Reading a nanobody interface, substitution by substitution

The binder covers a row of strands on the target, together with the neighbouring loops and the side of a helix. This surface mixes charged and polar side chains with hydrophobic patches. The target is a ribosomal subunit interface protein from Paracoccaceae, possibly just one domain of it, and the binder is a nanobody.

Target sequence: MQKRRDDMQFQMNTGSDIHGDRHLVDDAEKIVTAALGHLAHRLSRLEVHLADVNGAKGGADDIRCTIEARPEGMKPLAVTHSDANAKAAMHGAAKKLRTLLDSEFGKLARR

Starting nanobody: QVQLVESGGGLVQAGGSLRLSCAASGFTDRFASMGWYRQAPGKEREFVAAIHLITGIPYYADSVKGRFTISRDNAKNTVYLQMNSLKPEDTAVYYCAVDDDGLLYYGGGKFYWGQGTQVTVSS

Here is the predicted structure of the unmutated complex.
Amino acid sequence: MQKRRDDMQFQMNTGSDIHGDRHLVDDAEKIVTAALGHLAHRLSRLEVHLADVNGAKGGADDIRCTIEARPEGMKPLAVTHSDANAKAAMHGAAKKLRTLLDSEFGKLARR
Amino acid sequence: QVQLVESGGGLVQAGGSLRLSCAASGFTDRFASMGWYRQAPGKEREFVAAIHLITGIPYYADSVKGRFTISRDNAKNTVYLQMNSLKPEDTAVYYCAVDDDGLLYYGGGKFYWGQGTQVTVSS
């Protein structure tokens, strides 16, 4: 029986106050996986958390995205990025995650 | 403005316990991880423990695994470090740290630091 290499599990969690961005939930896996590029294939699980973190004060960066990743052979890790909307927050968090994974995989390859 | 206040340091005999607290004033929804580094005289500051404030994933330096436990109270913007089975080599100034990226364990980000609290373990 051949094991599929893209059996990565993806989960999305949003706060109920993420208005106007709910249609992006269906596309979130594509957005985050595209930003990670080839590194997505080395993960067994991705979990995305979106929340509106701007209270009554108002601000430019209202949406917080945390991505938890479970790389094969590594402890789970997580990164966080805030931005003006859900798509931008997810892209920013995925970019940070890509940088972290490149560094951590590089450390493992050296020892 | 971010301010970090450590407490709970002091003098303790080897084998004893201490509990450090770090309270962040002016809570910001942008904090992603909080934790502790330490610096002994003449040595570089080294990672001790951290917790991701969103996922709850804890991280420990190998030298403290099984002896130290990090925990959080997000409602109070506070993290705690329970230090058990203390050894003389745990003697250091312990610094609270926080970041916006969740990278405290890995390094390489911009960290906000507390003033530090002295922990001294006598034999």
């Amino acid at each position: 029986m051949q094991k599929r290499r893209d059996d990565m599990q993806f989960q999305m969690n949003t706060g109920s106050d993420i208005h106007g961005d709910r249609h992006l939930v269906d596309d979130a896996e594509k957005i985050v996986t595209a930003a990670l590029g080839h590194l997505a294939h080395r993960l067994s699980r991705l979990e995305v958390h979106l929340a509106d973190v701007n209270g009554a004060k108002g601000g430019a960066d209202d949406i917080r995205c945390t991505i938890e990743a479970r790389p094969e052979g590594m402890k789970p890790l997580a990164v966080t990025h805030s931005d003006a909307n859900a798509k931008a927050a997810m892209h920013g968090a995925a970019k940070k995650l890509r940088t972290l994974l490149d560094s951590e995989f590089g450390k493992l390859a050296r020892r | 403005q971010v301010q970090l206040v450590e407490s709970g340091g002091g003098l303790v005999q080897a084998g004893g316990s201490l509990r450090l607290s770090c309270a962040a004033s002016g809570f910001t929804d942008r904090f992603a991880s909080m934790g502790w580094y330490r610096q002994a005289p003449g040595k570089e500051r080294e990672f001790v423990a951290a917790i991701h404030l969103i996922t709850g994933i804890p991280y420990y330096a190998d030298s403290v695994k099984g002896r130290f436990t990090i925990s959080r109270d997000n409602a109070k913007n506070t993290v705690y470090l329970q230090m058990n089975s203390l050894k003389p080599e745990d003697t250091a100034v312990y610094y609270c740290a926080v970041d916006d990226d969740g990278l405290l364990y890995y390094g390489g980000g911009k960290f906000y630091w507390g003033q530090g609290t002295q922990v001294t373990v006598s034999s």

Nothing here is measured in a lab: every structure and every effect on binding comes from a computational prediction. Residues are numbered sequentially along each chain, not by an antibody scheme. Each trial alters the working design, the best so far, which at first is the starting nanobody.

Problem: True or false: D29E with A32L, both in CDR1, makes the nanobody a weaker predicted binder.

Solution: True, much weaker. In the working design, D29 packs against the target's V53 and hydrogen bonds through its backbone to the target's R64, while A32 rests on the target's T80. The variant has no reliable pose. Both new side chains are longer, so crowding is plausible, but neither can be blamed alone.

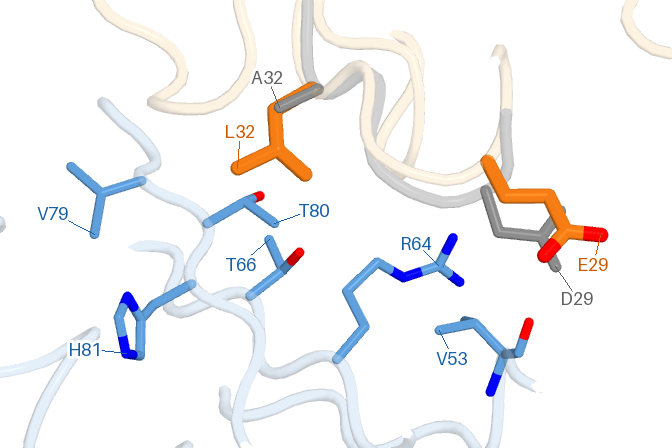
D29E and A32L laid onto the earlier pose near target V53, R64 and T80, with old side chains gray, new ones orange and target residues blue. The close-ups each come from a single predicted structure, whose polar contacts are dashed; some don't hold up in repeat predictions, and the text doesn't count them.

Problem: Is predicted binding impaired by G102W in CDR3?

Solution: Yes, severely. G102 only grazes the target's A78, and with tryptophan the model cannot place the binder confidently. The loop may have no room for a large ring, or may need glycine's flexibility.

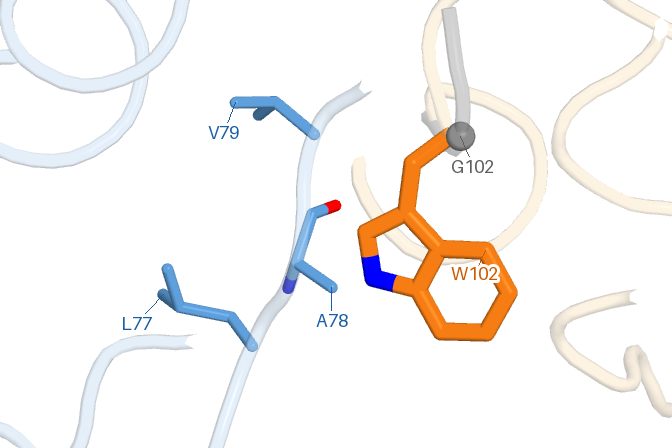
G102W laid onto the earlier pose beside target L77, A78 and V79.

Problem: Can I order D29Y with Y106I without worrying about losing binding?

Solution: No, binding is predicted to drop. Y106, in CDR3, lies against the target's L77, L100 and E104, a largely hydrophobic patch suited to a broad ring. Isoleucine may cover it less well, or tyrosine may fit poorly at 29. The pose is too uncertain to tell.

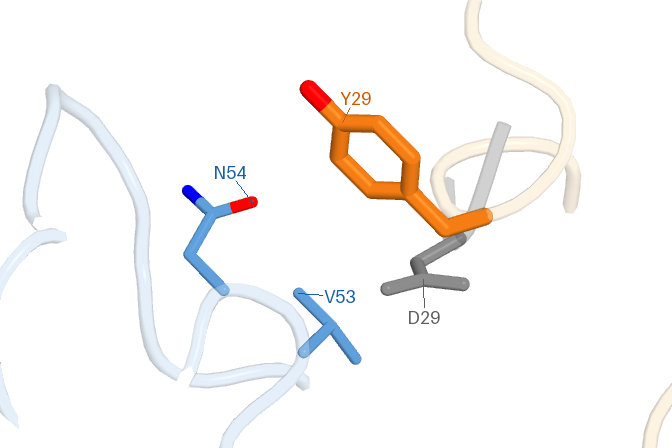
D29Y near target V53 and N54.

Problem: Could you say whether D29N with I57V is a favourable change?

Solution: It is predicted to be unfavourable. Asparagine removes the charge at 29, and valine shortens I57, a CDR2 residue that packs against the target's E68 and P76. Both changes are conservative, yet no dependable pose emerges to explain the loss. The starting nanobody remains the working design.

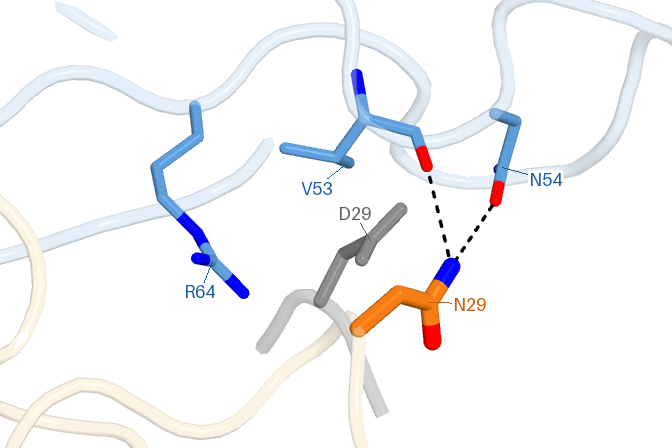
D29N near target V53, N54 and R64.

Problem: True or false: D29S with D100R, in CDR1 and CDR3, weakens predicted binding.

Solution: False, it becomes much stronger, and both substitutions enter the working design. S29 gives up the packing on the target's V53 but keeps the backbone hydrogen bond to R64. Binder position 100 only brushes the target's T80, before and after. These contacts do not explain the gain. Shedding acidic side chains may suit a surface carrying the target's D61 and D62, but that is a guess, and neither substitution can take the credit alone.

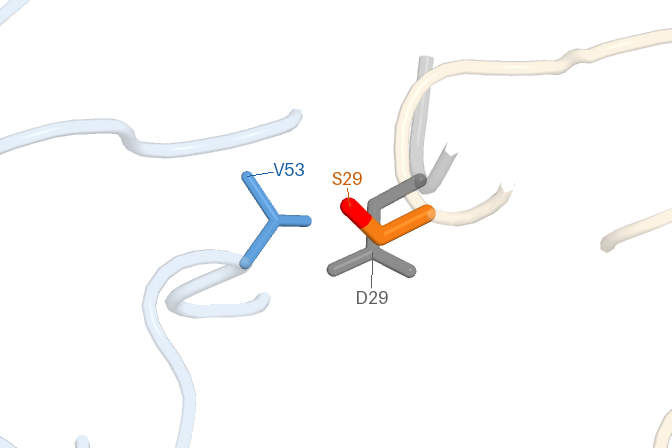
D29S beside target V53.

Problem: Is predicted binding impaired by T55R with P58L in CDR2?

Solution: Yes, greatly. T55 packs against the target's E68, and the backbone of P58 hydrogen bonds to the target's K75. Arginine could in principle pair with E68, but the variant finds no trustworthy pose. Its bulk, or the loss of proline's rigidity, may disturb the loop.

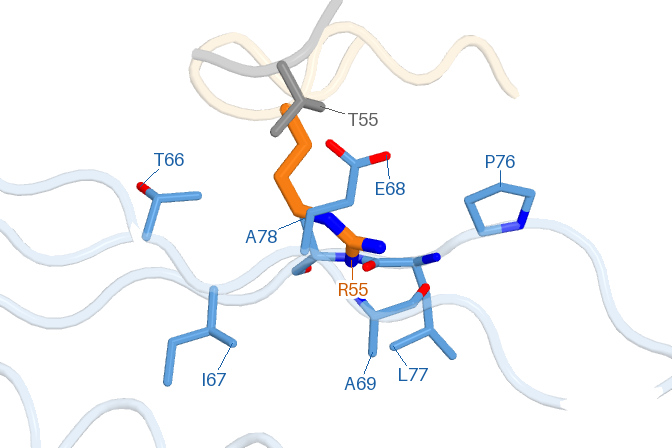
T55R laid onto the earlier pose near target T66, E68 and P76.

Problem: Can I order R30K in CDR1 with I54Q in CDR2 and expect to keep binding?

Solution: No, the prediction is weaker binding. R30 only skims the target's V53, N54 and D62 in the working design, whereas K30 packs on V53 and hydrogen bonds to the backbone of D61. I54 lies across the target's H49, R64 and T66; Q54 loses H49 and adds a hydrogen bond to T80. The new polar contacts may not repay the lost hydrophobic packing, though the two effects are not separated.

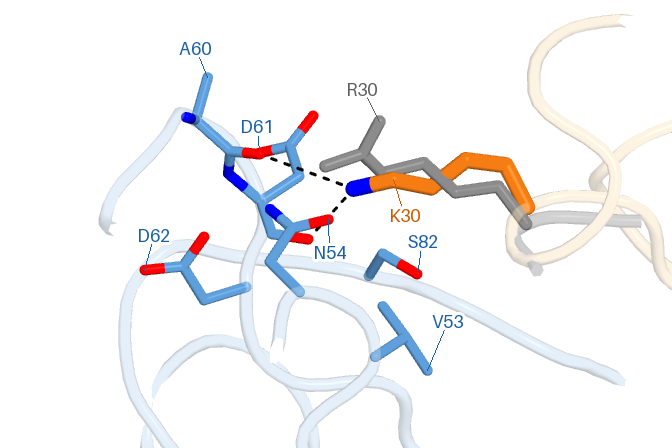
R30K among target V53, N54, D61 and D62.

Problem: Would you call L103G in CDR3 a favourable change?

Solution: No, it is predicted to be strongly unfavourable. The binder's L103 packs against the target's L100 on the helix, and the glycine variant has no convincing pose. Removing the side chain probably sacrifices a hydrophobic contact and loosens the loop.

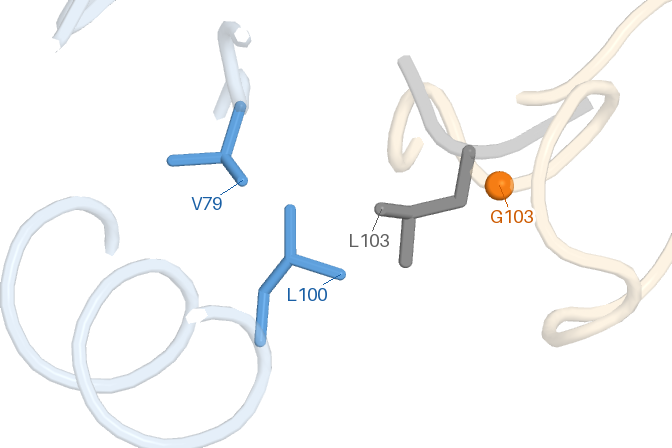
L103G laid onto the earlier pose near target V79 and L100.

Problem: True or false: R100D with Y106L makes the nanobody a weaker predicted binder.

Solution: True, by a wide margin. Binder position 100 still only brushes the target's T80. Where Y106 covers the target's L77, L100 and E104, leucine hardly reaches L100. Elsewhere, the binder's D101 loses its salt bridge to the target's K96, L103 leaves target L100, and I57 leaves target L77, although S29 gains a hydrogen bond to the backbone of target V53. CDR3 seems to lose its hold on the helix, whether through the smaller side chain, the restored negative charge or both.

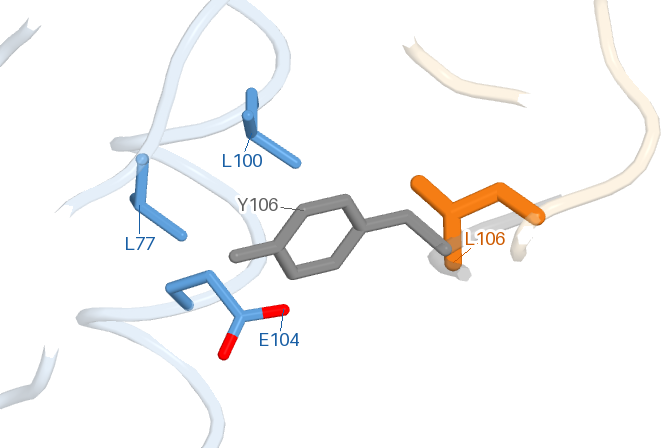
Y106L facing target L77, L100 and E104.

Problem: Is predicted binding impaired by I54L with Y59F in CDR2?

Solution: Yes, it is impaired. L54 keeps the target's H49 and T66 but loses R64. Y59 packs on the target's K75 and hydrogen bonds to the backbone of P76, while phenylalanine, lacking the hydroxyl, only grazes K75, P76 and L77. The binder's F31 gains a backbone hydrogen bond to target R64, apparently too little to compensate. Either substitution could be responsible.

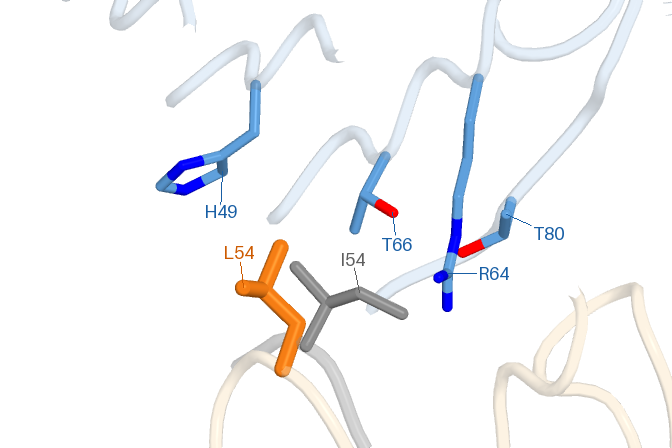
I54L near target H49, R64, T66 and T80.

Problem: Can I order H52N in CDR2 without worrying about losing binding?

Solution: Yes, binding is expected to improve, and N52 joins the working design. H52 packs on the target's T66 and A78 and hydrogen bonds to T80, whereas asparagine only just reaches A78. The binder's I57 also loses its packing on target L77. The contacts therefore do not account for the improvement; perhaps a smaller residue lets the loop settle more comfortably against the strands.

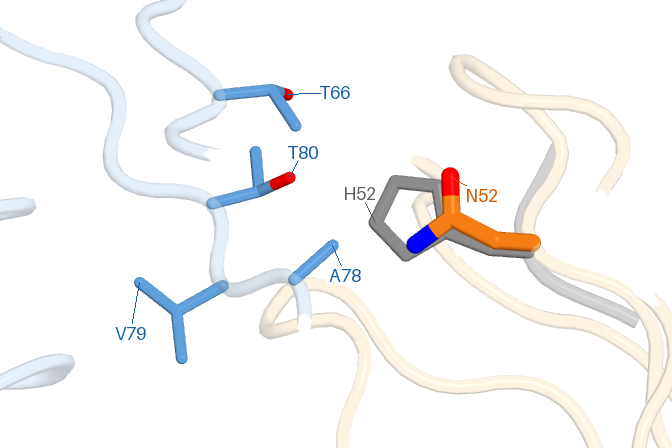
H52N near target T66, A78 and T80.

Problem: Could you say whether T55P in CDR2 is favourable for binding?

Solution: It is unfavourable in the prediction. Proline packs on the target's E68 just as threonine does. Around it, N52 gains a hydrogen bond to the backbone of target A78 and I57 regains target L77, but I54 loses target R64. Proline's constrained backbone may shift the loop at the expense of its neighbour at 54.

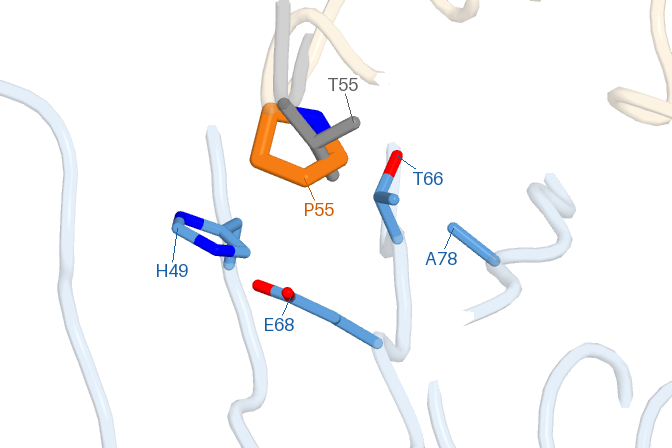
T55P near target H49, T66, E68 and A78.

Problem: True or false: A32P in CDR1 weakens predicted binding.

Solution: True, and sharply. A32 sits against the target's T80, and with proline the binder has no reliable placement. Proline adds bulk and removes a backbone hydrogen bond donor. Taken with the earlier pair containing A32L, this suggests a tight spot suited to a small residue.

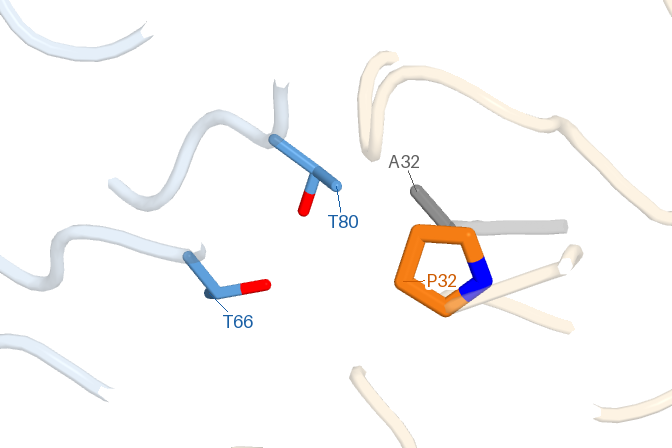
A32P beside target T66 and T80.

Problem: Is predicted binding impaired by N52F with Y106G?

Solution: Yes, heavily. Phenylalanine puts a large ring where N52 lightly meets the target's A78, and glycine removes the ring that covers the target's L77, L100 and E104. Crowding at one site and a gap at the other are both plausible, but there is no confident pose to check them against.

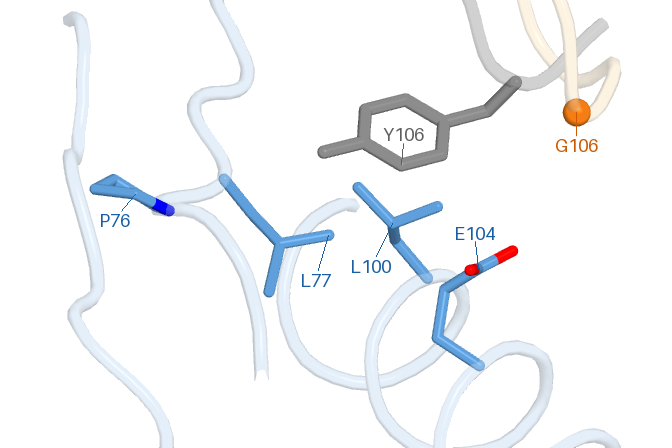
Y106G laid onto the earlier pose near target L77, L100 and E104.

Problem: Can I order S29F with G108L and expect binding to hold?

Solution: No, a steep drop is predicted, with no dependable pose. S29 holds the target's R64 through its backbone, so a ring adds nothing to that bond. G108, in CDR3, makes no steady contact with the target, so any harm from leucine may come through the loop's shape. The two effects cannot be separated.

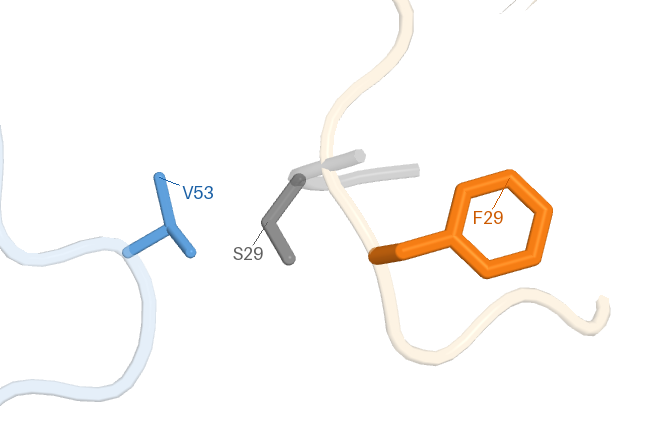
S29F laid onto the earlier pose beside target V53.

Problem: Would you call I57R with Y106R a favourable change?

Solution: No, it is predicted to be unfavourable. R57 keeps the packing on the target's E68 and P76 and forms a salt bridge with E68, but comes close to the target's R70. R106 keeps target L100 and forms a salt bridge with E104, but loses L77 and approaches K107. The binder's Y105 gains a hydrogen bond to the backbone of target A78. However, P58 and Y59 lose their contacts with target K75, which now lies near the binder's K65. Repulsion and lost packing probably outweigh the new bonds.

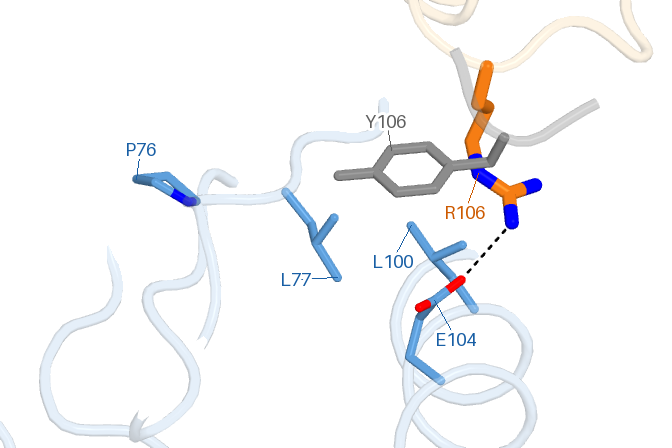
Y106R facing target L77, L100 and E104.

The best design overall carries D29S, H52N and D100R. It is predicted to bind much better than the starting nanobody, with moderate confidence in the modelled interface.

Final nanobody: QVQLVESGGGLVQAGGSLRLSCAASGFTSRFASMGWYRQAPGKEREFVAAINLITGIPYYADSVKGRFTISRDNAKNTVYLQMNSLKPEDTAVYYCAVDRDGLLYYGGGKFYWGQGTQVTVSS

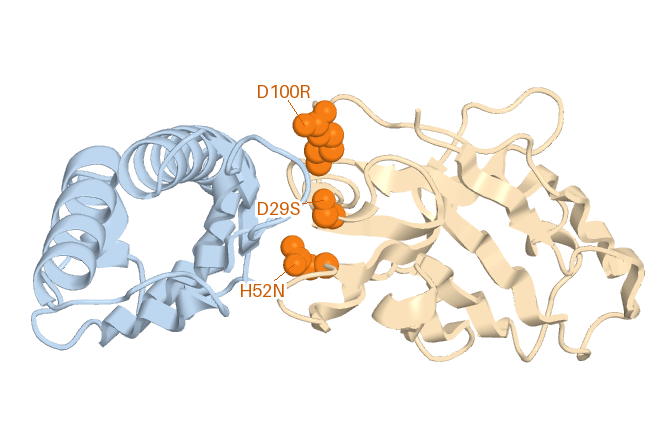
The final complex, with the target pale blue, the binder pale orange and the side chains that differ from the start as orange spheres.

The predictions favour a binder that holds the target's strands with CDR1 and CDR2 and reaches its helix with CDR3. In CDR1, they favour serine at 29, with its backbone bonded to target R64, and a small alanine at 32 against target T80. R30 forms a salt bridge with target D62 in the final model.

In CDR2, they favour asparagine over histidine at 52 and threonine over proline at 55. The best design also keeps isoleucine at 54 across target H49, R64 and T66, and I57, P58 and Y59 along target E68, K75 and P76, though these are tested only in pairs.

In CDR3, the untested D101 bonds to the backbone of target T80 and pairs with K96. The predictions favour glycine at 102 and leucine at 103. They also favour arginine at 100 and tyrosine at 106, the latter covering target L77, L100 and E104, though neither is changed alone.

The predictions argue against bulk at 29, 32 and 102, proline at 32 or 55, and stripping side chains from the hydrophobic contact with the helix. They also discourage reaching for the target's glutamates with arginines when its own positive charges lie alongside.